User: How does this antibody Fv sit on its target, a primate CUB domain-containing protein?

Target: MRLSRAFAWPLLCSIATTVKAPFATAPSDCGGHYTDEYGRIFNYAGPKTECVWIIELNPGEIVTVAIPDLKGFACGKEYVEVLDGPPGSESLDRICKAFSTFYYSSSNIITIKYSREPSHPPTFFEIYYFVDAWSTH

Starting design: VH: QVQLVQSGAEVKKPGASVKVSCKASGYTSDLKIIEWVRQAPRQGLEWMGEIFLDYPSKRLNQKFKDRVTMTRDTSTSTVYMELSSLRSEDTAVYYCARKEVWVGLDYWGQGTLVTVSS VL: DIVMTQTPLSLSVTPGQPASISCRSSQSLLVSNDVNFLYWYLHKPGQPPQLLIYEGSNRASGVPDRFSGSGSGTDFTLKISRVEAEDVGVYYCMQYLQYPVTFGGGTKVEIK

The two are predicted to dock like this:
């Protein structure tokens, strides 16, 4: 006899302890230097509160950064900043909300920064970067 | 509603190539990511690679390195997976699937059976 | 590569009885803010795979309440509280935290 009403098993909330270092990321620690034509950046989950990722493609290429969603970001306590060039360059935007948001560099370098208050735990994000289709050769 | 429609079944001889198409429709986001997964008879699922529909970015499973090529046609919202130097072990159903960030592979194409026989 | 190990390989269940499937990853799938990059799929013959559970414990849209996912880090469990005839198929866990995307070997569930 088929039962049409399902009883959900109790959902076990994750009891996993937050680990000190990021899992399975391409950057070494908090941040990194990316040179592949395509990359994926996860937020650092450790104790550092400021992280910097530098994307450097070949000269003459333009970088596209795609932020699909900043789900669960606490505005006023954490943000992502996108810089048009190396660290210290002009800011394209400083955000705590995003949905299908894109940024385009003016050169072959773009920098992504994450910052949070020391008391606020890091919020997960996934950011993509790739060579802009119109920047080839 | 997201929909992925694949090209029809193919029969190939060893050493040939096959090109499977996957037409995407119903996306509401500009970030369209398509994954390719295959399943050989009585085998598990195996990831082949990932391609963006609207951007030139892709990532291929190193297992297939020189044998797999992924391309796209943005005017028809279609991605392609081509597998060359076919072997009998490449007999499988080939699927395309949408990757949605956080949710994973939530919509799948109907599958394309590729049969490699001498 | 992150290796995904499923047990058991197959499961023969009396209708209406519970079933439990284990998935172990060779590396932790836990990322910041309590998210696990662990996904469960059901693959029925003649159909494409169907997403059941995302991020370790969230049911996908349209998935019955009898399916639940639990676990964190490297050890995960899919439970079916009362197996029905339409639940027959091969269940797979998947991770996409690292490339290459990898699946478990599958667990075949069938009715006694």
């Amino acid at each position: 006899m088929r039962l049409s009403r399902a009883f959900a098993w109790p959902l076990l909330c994750s009891i996993a302890t937050t680990v000190k270092a990021p899992f399975a990321t391409a950057p070494s620690d908090c941040g990194g230097h990316y040179t592949d034509e395509y990359g994926r950046i996860f937020n650092y989950a450790g104790p550092k509160t400021e992280c910097v990722w530098i994307i450097e493609l070949n000269p003459g290429e333009i970088v596209t950064v795609a932020i699909p969603d900043l789900k669960g970001f606490a505005c006023g306590k954490e943000y992502v900043e996108v810089l048009d060039g190396p660290p210290g360059s002009e800011s394209l935007d400083r955000i705590c909300k995003a949905f299908s948001t894109f940024y385009y560099s003016s050169s072959n370098i773009i920098t992504i920064k994450y910052s949070r208050e020391p008391s606020h735990p890091p919020t997960f994000f996934e950011i993509y970067y790739f060579v802009d289709a119109w920047s080839t050769h | 509603q997201v929909q992925l429609v694949q090209s029809g079944a193919e029969v190939k001889k060893p050493g040939a190539s096959v090109k499977v198409s996957c037409k995407a429709s119903g996306y509401t986001s500009d970030l369209k990511i398509i994954e390719w997964v295959r399943q050989a008879p009585r085998q598990g699922l195996e990831w082949m690679g990932e391609i963006f529909l609207d951007y030139p970015s892709k990532r291929l499973n190193q297992k297939f390195k020189d044998r797999v090529t992924m391309t796209r046609d943005t005017s028809t919202s279609t991605v392609y997976m081509e597998l060359s130097s076919l072997r009998s072990e490449d007999t499988a159903v080939y699927y395309c699937a949408r990757k949605e960030v956080w949710v994973g592979l939530d919509y799948w194409g109907q599958g394309t059976l590729v049969t490699v026989s001498s | 590569d992150i290796v995904m190990t499923q047990t058991p390989l197959s499961l023969s269940v009396t209708p209406g009885q519970p079933a439990s499937i284990s998935c172990r990853s060779s590396q932790s799938l836990l990322v910041s803010n309590d998210v696990n990059f662990l996904y469960w799929y059901l693959h029925k013959p003649g159909q494409p795979p169907q997403l059941l559970i995302y991020e370790g414990s969230n049911r996908a849209s349209g998935v019955p309440d009898r399916f639940s996912g639990s676990g964190s880090g490297t050890d995960f469990t899919l439970k079916i509280s009362r197996v029905e005839a339409e639940d027959v198929g091969v269940y797979y866990c998947m991770q996409y935290l690292q490339y290459p995307v990898t699946f478990g070997g599958g667990t075949k569930v069938e009715i006694k």

Expert: With each chain numbered sequentially, heavy CDR1 and CDR2 cover a largely aromatic patch including target Y38, F102, Y128 and F130. Heavy CDR3 and light CDR1 meet around target F124, while light CDR3 lies against target R40. All structures and effects here are computed, with no experiment to confirm them.

User: Taking that as the current lead, would heavy F52->R with light L30->W hold the target more firmly?

Expert: No, far less firmly, by prediction. Heavy F52 rests against target Y128 and F130, where a buried charge may be costly; light L30 has no consistent contact. This candidate cannot be placed reliably, so that reading rests on the old contacts.

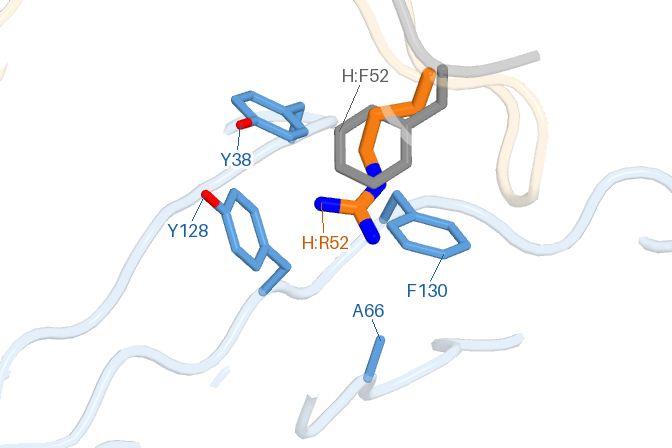
Heavy F52->R overlaid on the lead's pose near target Y128 and F130, with the old side chain gray, the new orange and target residues blue. These views use one predicted model apiece and draw its polar contacts as dashes; a bond that most other predictions lack is treated as absent in the text.

User: Should heavy V101->L with light V31->Y go into affinity maturation?

Expert: No; predicted binding falls sharply. Heavy V101 touches target P68 and E126, and light V31 touches target F124. Larger side chains may crowd these spots, though the new arrangement is uncertain.

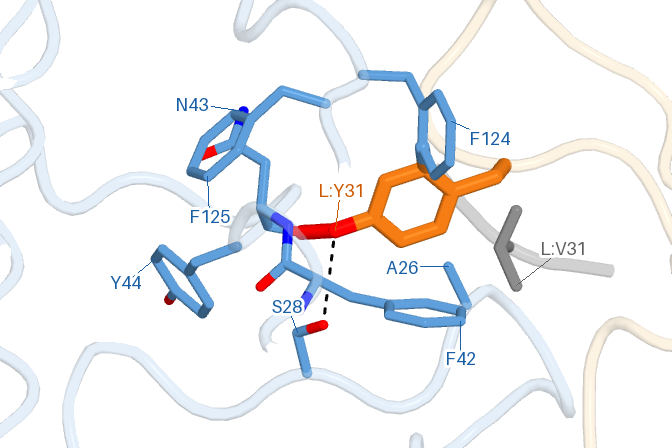
Light V31->Y near target F42 and F124.

User: Is binding worse or better with heavy P56->F?

Expert: Much worse, as modelled, with no dependable pose. This CDR2 proline only grazes target V131, so lost contact explains little. The loop may need proline's rigidity or lack room for phenylalanine.

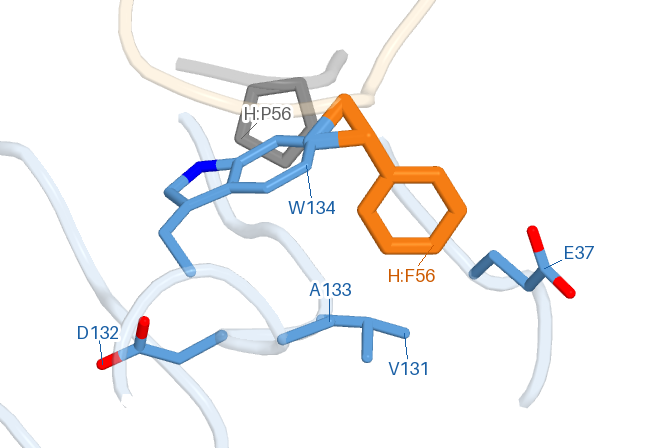
Heavy P56->F near target V131 and A133.

User: Would heavy L31->I, K99->P and W102->Y give a firmer hold?

Expert: No, a far weaker one is predicted. In the lead, heavy L31 meets target A66, P68 and F102, heavy K99 hydrogen-bonds to target Y128, and heavy W102 touches target K71 and F124. Proline cannot keep that bond and might distort CDR3, but the new contacts are unresolved and no edit is isolated.

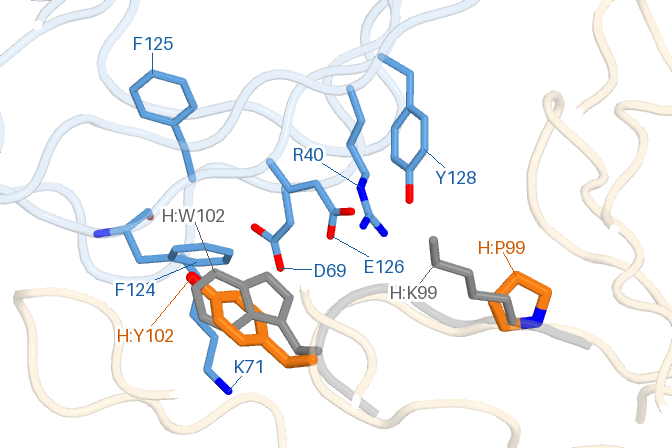
Heavy W102->Y and K99->P overlaid on the lead's pose near target K71, F124 and Y128.

User: Do light S57->T and Q98->D belong in affinity maturation?

Expert: They are optional; predicted binding is about the same, so the lead stays. Light position 57 still has no stable contact, and light D98 just brushes target R40. The pose shifts: light V31 and F37 gain packing, while heavy K99 and light S32 lose hydrogen bonds. Heavy K99 also escapes the like charge of target R40. These changes may cancel.

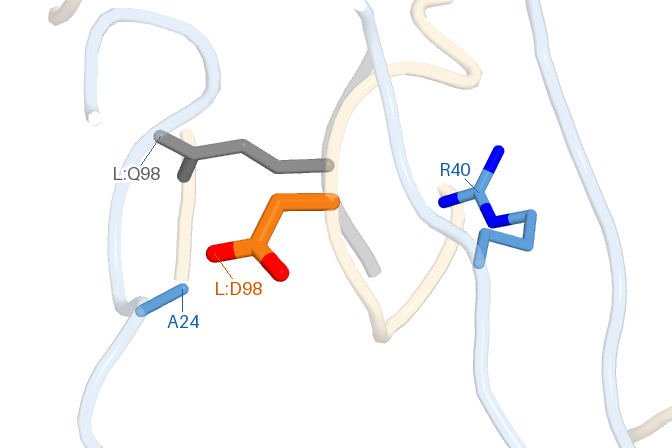
Light Q98->D near target A24 and R40.

User: Is binding better or worse with heavy F52->L, Y55->A and P56->S?

Expert: Far worse in the prediction, which finds no clear placement. The lead's two CDR2 rings cover target F102, Y128 and F130. Shrinking both while removing the proline plausibly costs packing and loop shape together.

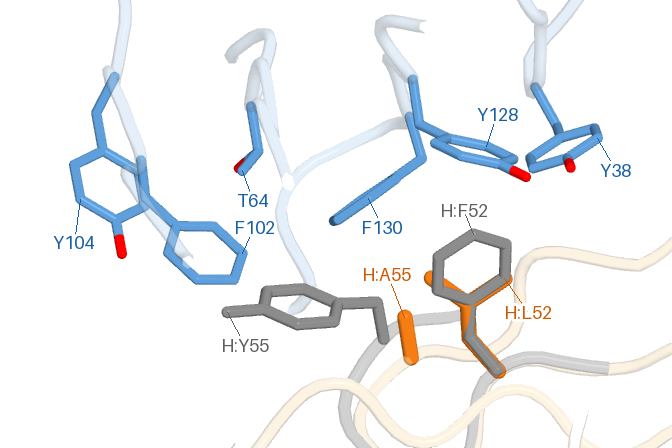
Heavy Y55->A and F52->L overlaid on the lead's pose near target F102, Y128 and F130.

User: Would the binder grip more tightly with heavy K58->F and V101->N?

Expert: No, its expected grip is much looser, and its position unclear. Heavy K58 hardly reaches target Y38, whereas heavy V101 sits against target P68, a nonpolar neighbour that may suit asparagine poorly.

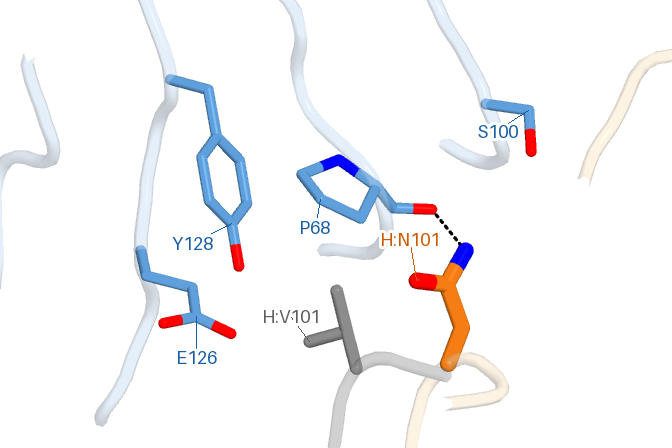
Heavy V101->N near target P68 and E126.

User: Should light V31->L be taken forward?

Expert: No; it is predicted to undermine binding badly. Leucine keeps the hydrophobic character of the valine beside target F124, suggesting a problem of size or shape, as tyrosine may have had here. No trustworthy pose confirms this.

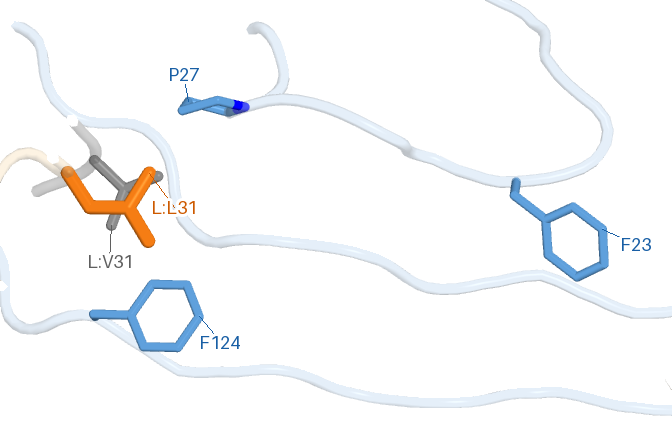
Light V31->L near target P27 and F124.

User: Does light Q98->V make binding worse or better?

Expert: Worse, as computed. This CDR3 glutamine has no lasting target contact and the candidate's placement is uncertain, so contacts do not explain it. Since aspartate was tolerated, the position may prefer a polar residue.

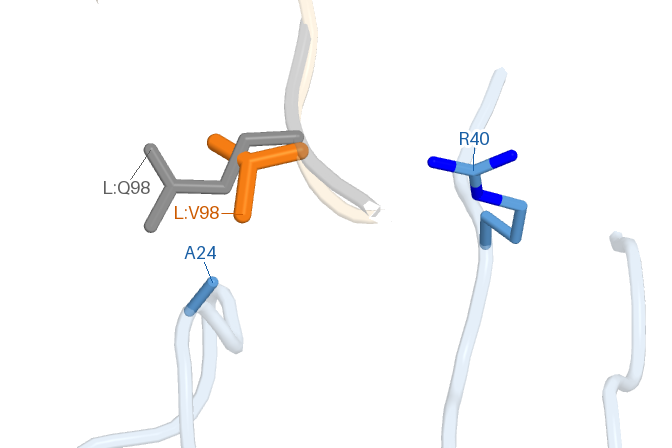
Light Q98->V overlaid on the lead's pose near target A24 and R40.

User: Would heavy W102->I with light N33->H hold on more firmly?

Expert: No, far less firmly in the model, with no settled pose. Both original residues touch target F124, and light N33 also meets target T123. Losing the broad tryptophan ring or enlarging the asparagine could disturb that cluster.

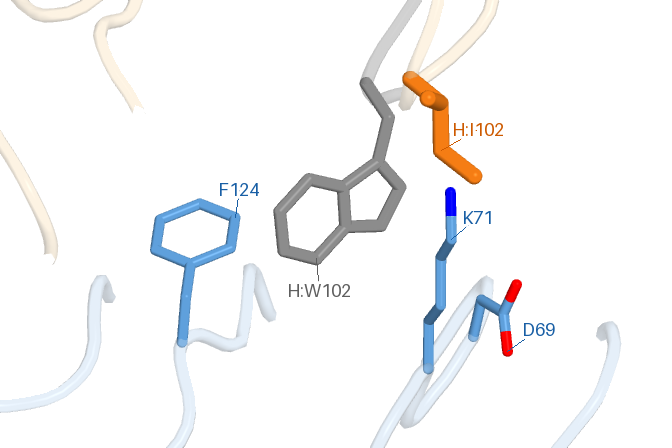
Heavy W102->I overlaid on the lead's pose near target K71 and F124.

User: Are heavy D30->K and K99->R worth including in maturation?

Expert: No; they lower predicted binding. Heavy D30 lies against target F102, and heavy K99 is already near the positive target R40. Reversing the first charge or enlarging the second residue may be unfavorable, but the new contacts are unknown.

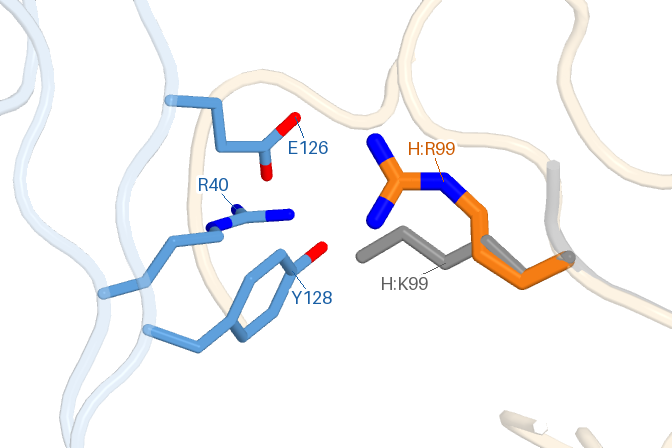
Heavy K99->R overlaid on the lead's pose near target R40, E126 and Y128.

User: Is binding worse or better with heavy L31->H and light S28->M?

Expert: Much worse, by prediction. Light S28 makes no regular contact, while heavy L31 sits among the nonpolar target A66, P68 and F102. The more polar histidine may fit poorly there, though no reliable structure shows it.

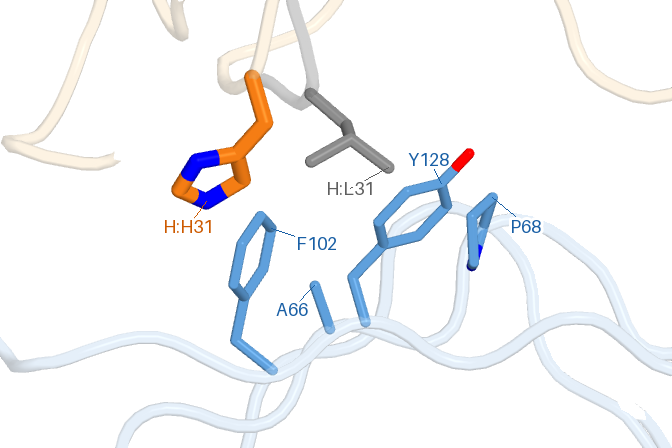
Heavy L31->H overlaid on the lead's pose near target A66, P68 and F102.

User: Would heavy W102->Y with light S32->A strengthen the hold?

Expert: Yes, the predicted hold is firmer, and this becomes the current lead. In a shifted pose, heavy Y102 keeps tryptophan's contact with target F124, adds D69, F125 and E126, and hydrogen-bonds to the backbone of D69 and E126. Light A32 trades serine's target A45 contact and F124 backbone bond for packing against F124.

Tyrosine's ring and hydroxyl seem suited to this mix of aromatic and backbone groups, though neither edit is isolated. Its earlier poor showing may reflect the edits that accompanied it.

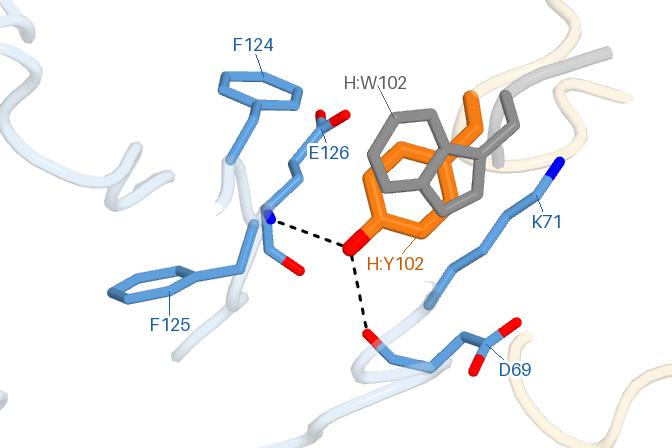
Heavy W102->Y near target D69, F124, F125 and E126.

User: Should light F37->L be added to that lead?

Expert: Yes; it boosts predicted binding and is carried forward. Leucine touches target F42 and F124 just as phenylalanine did, while heavy L31 and Y55 lose contact with target A66 and T64, respectively. The contacts do not explain the gain; perhaps a smaller hydrophobe fits the two rings more easily.

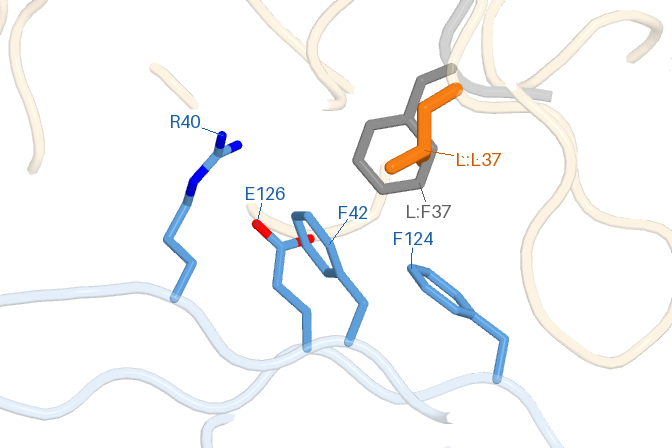
Light F37->L near target F42 and F124.

User: Is binding worse or better with heavy D30->N, F52->L and S57->G?

Expert: Far better, as predicted, making this the current lead. Heavy N30, now uncharged, touches target F102 instead of S100. Heavy L52 keeps target Y38 and F130 but releases Y128, and heavy G57 only skims target Y38, where serine packed. Elsewhere, heavy R59 reaches target D36, heavy Y102 gains a backbone hydrogen bond to target E126, and light A32 bonds backbone to backbone with target N43.

Smaller CDR2 residues may let the Fv settle differently, but no single edit earns the credit. Heavy F52->L also appeared in a much poorer candidate, which lacked heavy Y55 and P56.

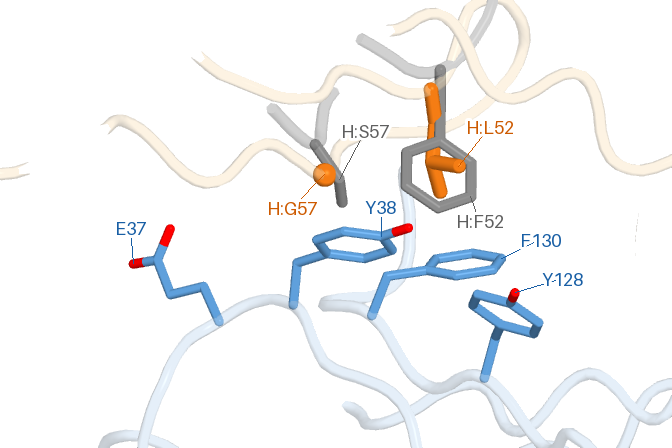
Heavy F52->L and S57->G near target Y38, Y128 and F130.

User: Which candidate ranks highest overall?

Expert: That last one, predicted to bind far better than the start, with a confidently modelled interface. It carries heavy D30->N, F52->L, S57->G and W102->Y, plus light S32->A and F37->L.

Final design: VH: QVQLVQSGAEVKKPGASVKVSCKASGYTSNLKIIEWVRQAPRQGLEWMGEILLDYPGKRLNQKFKDRVTMTRDTSTSTVYMELSSLRSEDTAVYYCARKEVYVGLDYWGQGTLVTVSS VL: DIVMTQTPLSLSVTPGQPASISCRSSQSLLVANDVNLLYWYLHKPGQPPQLLIYEGSNRASGVPDRFSGSGSGTDFTLKISRVEAEDVGVYYCMQYLQYPVTFGGGTKVEIK

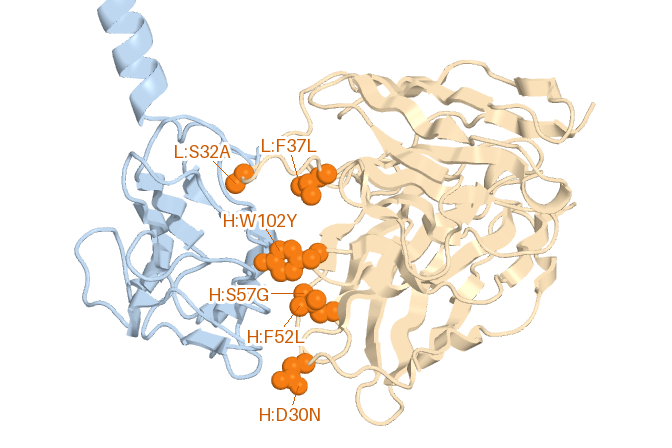
The final complex, with the target pale blue, the binder pale orange and side chains that differ from the start as orange spheres.

User: What does this target want from a binder?

Expert: The predictions favor compact hydrophobes around target F42 and F124, namely light V31, A32 and L37, alongside heavy Y102, which supplies both a ring and hydrogen bonds. Across target P68, F102, Y128 and F130, they favor aliphatic heavy L31, I33, L52 and V101 with aromatic Y55, and proline at heavy 56. Complementary charges complete the modelled interface: heavy E50, R59 and K99 pair with target R40, D36 and E126, respectively.

Single edits argue against leucine at light 31, valine at light 98 and phenylalanine at heavy 56. Less certainly, combined edits argue against a positive charge at heavy 52, polar residues at heavy 31 or 101, replacing heavy K99, and removing the rings at heavy 55 or 102.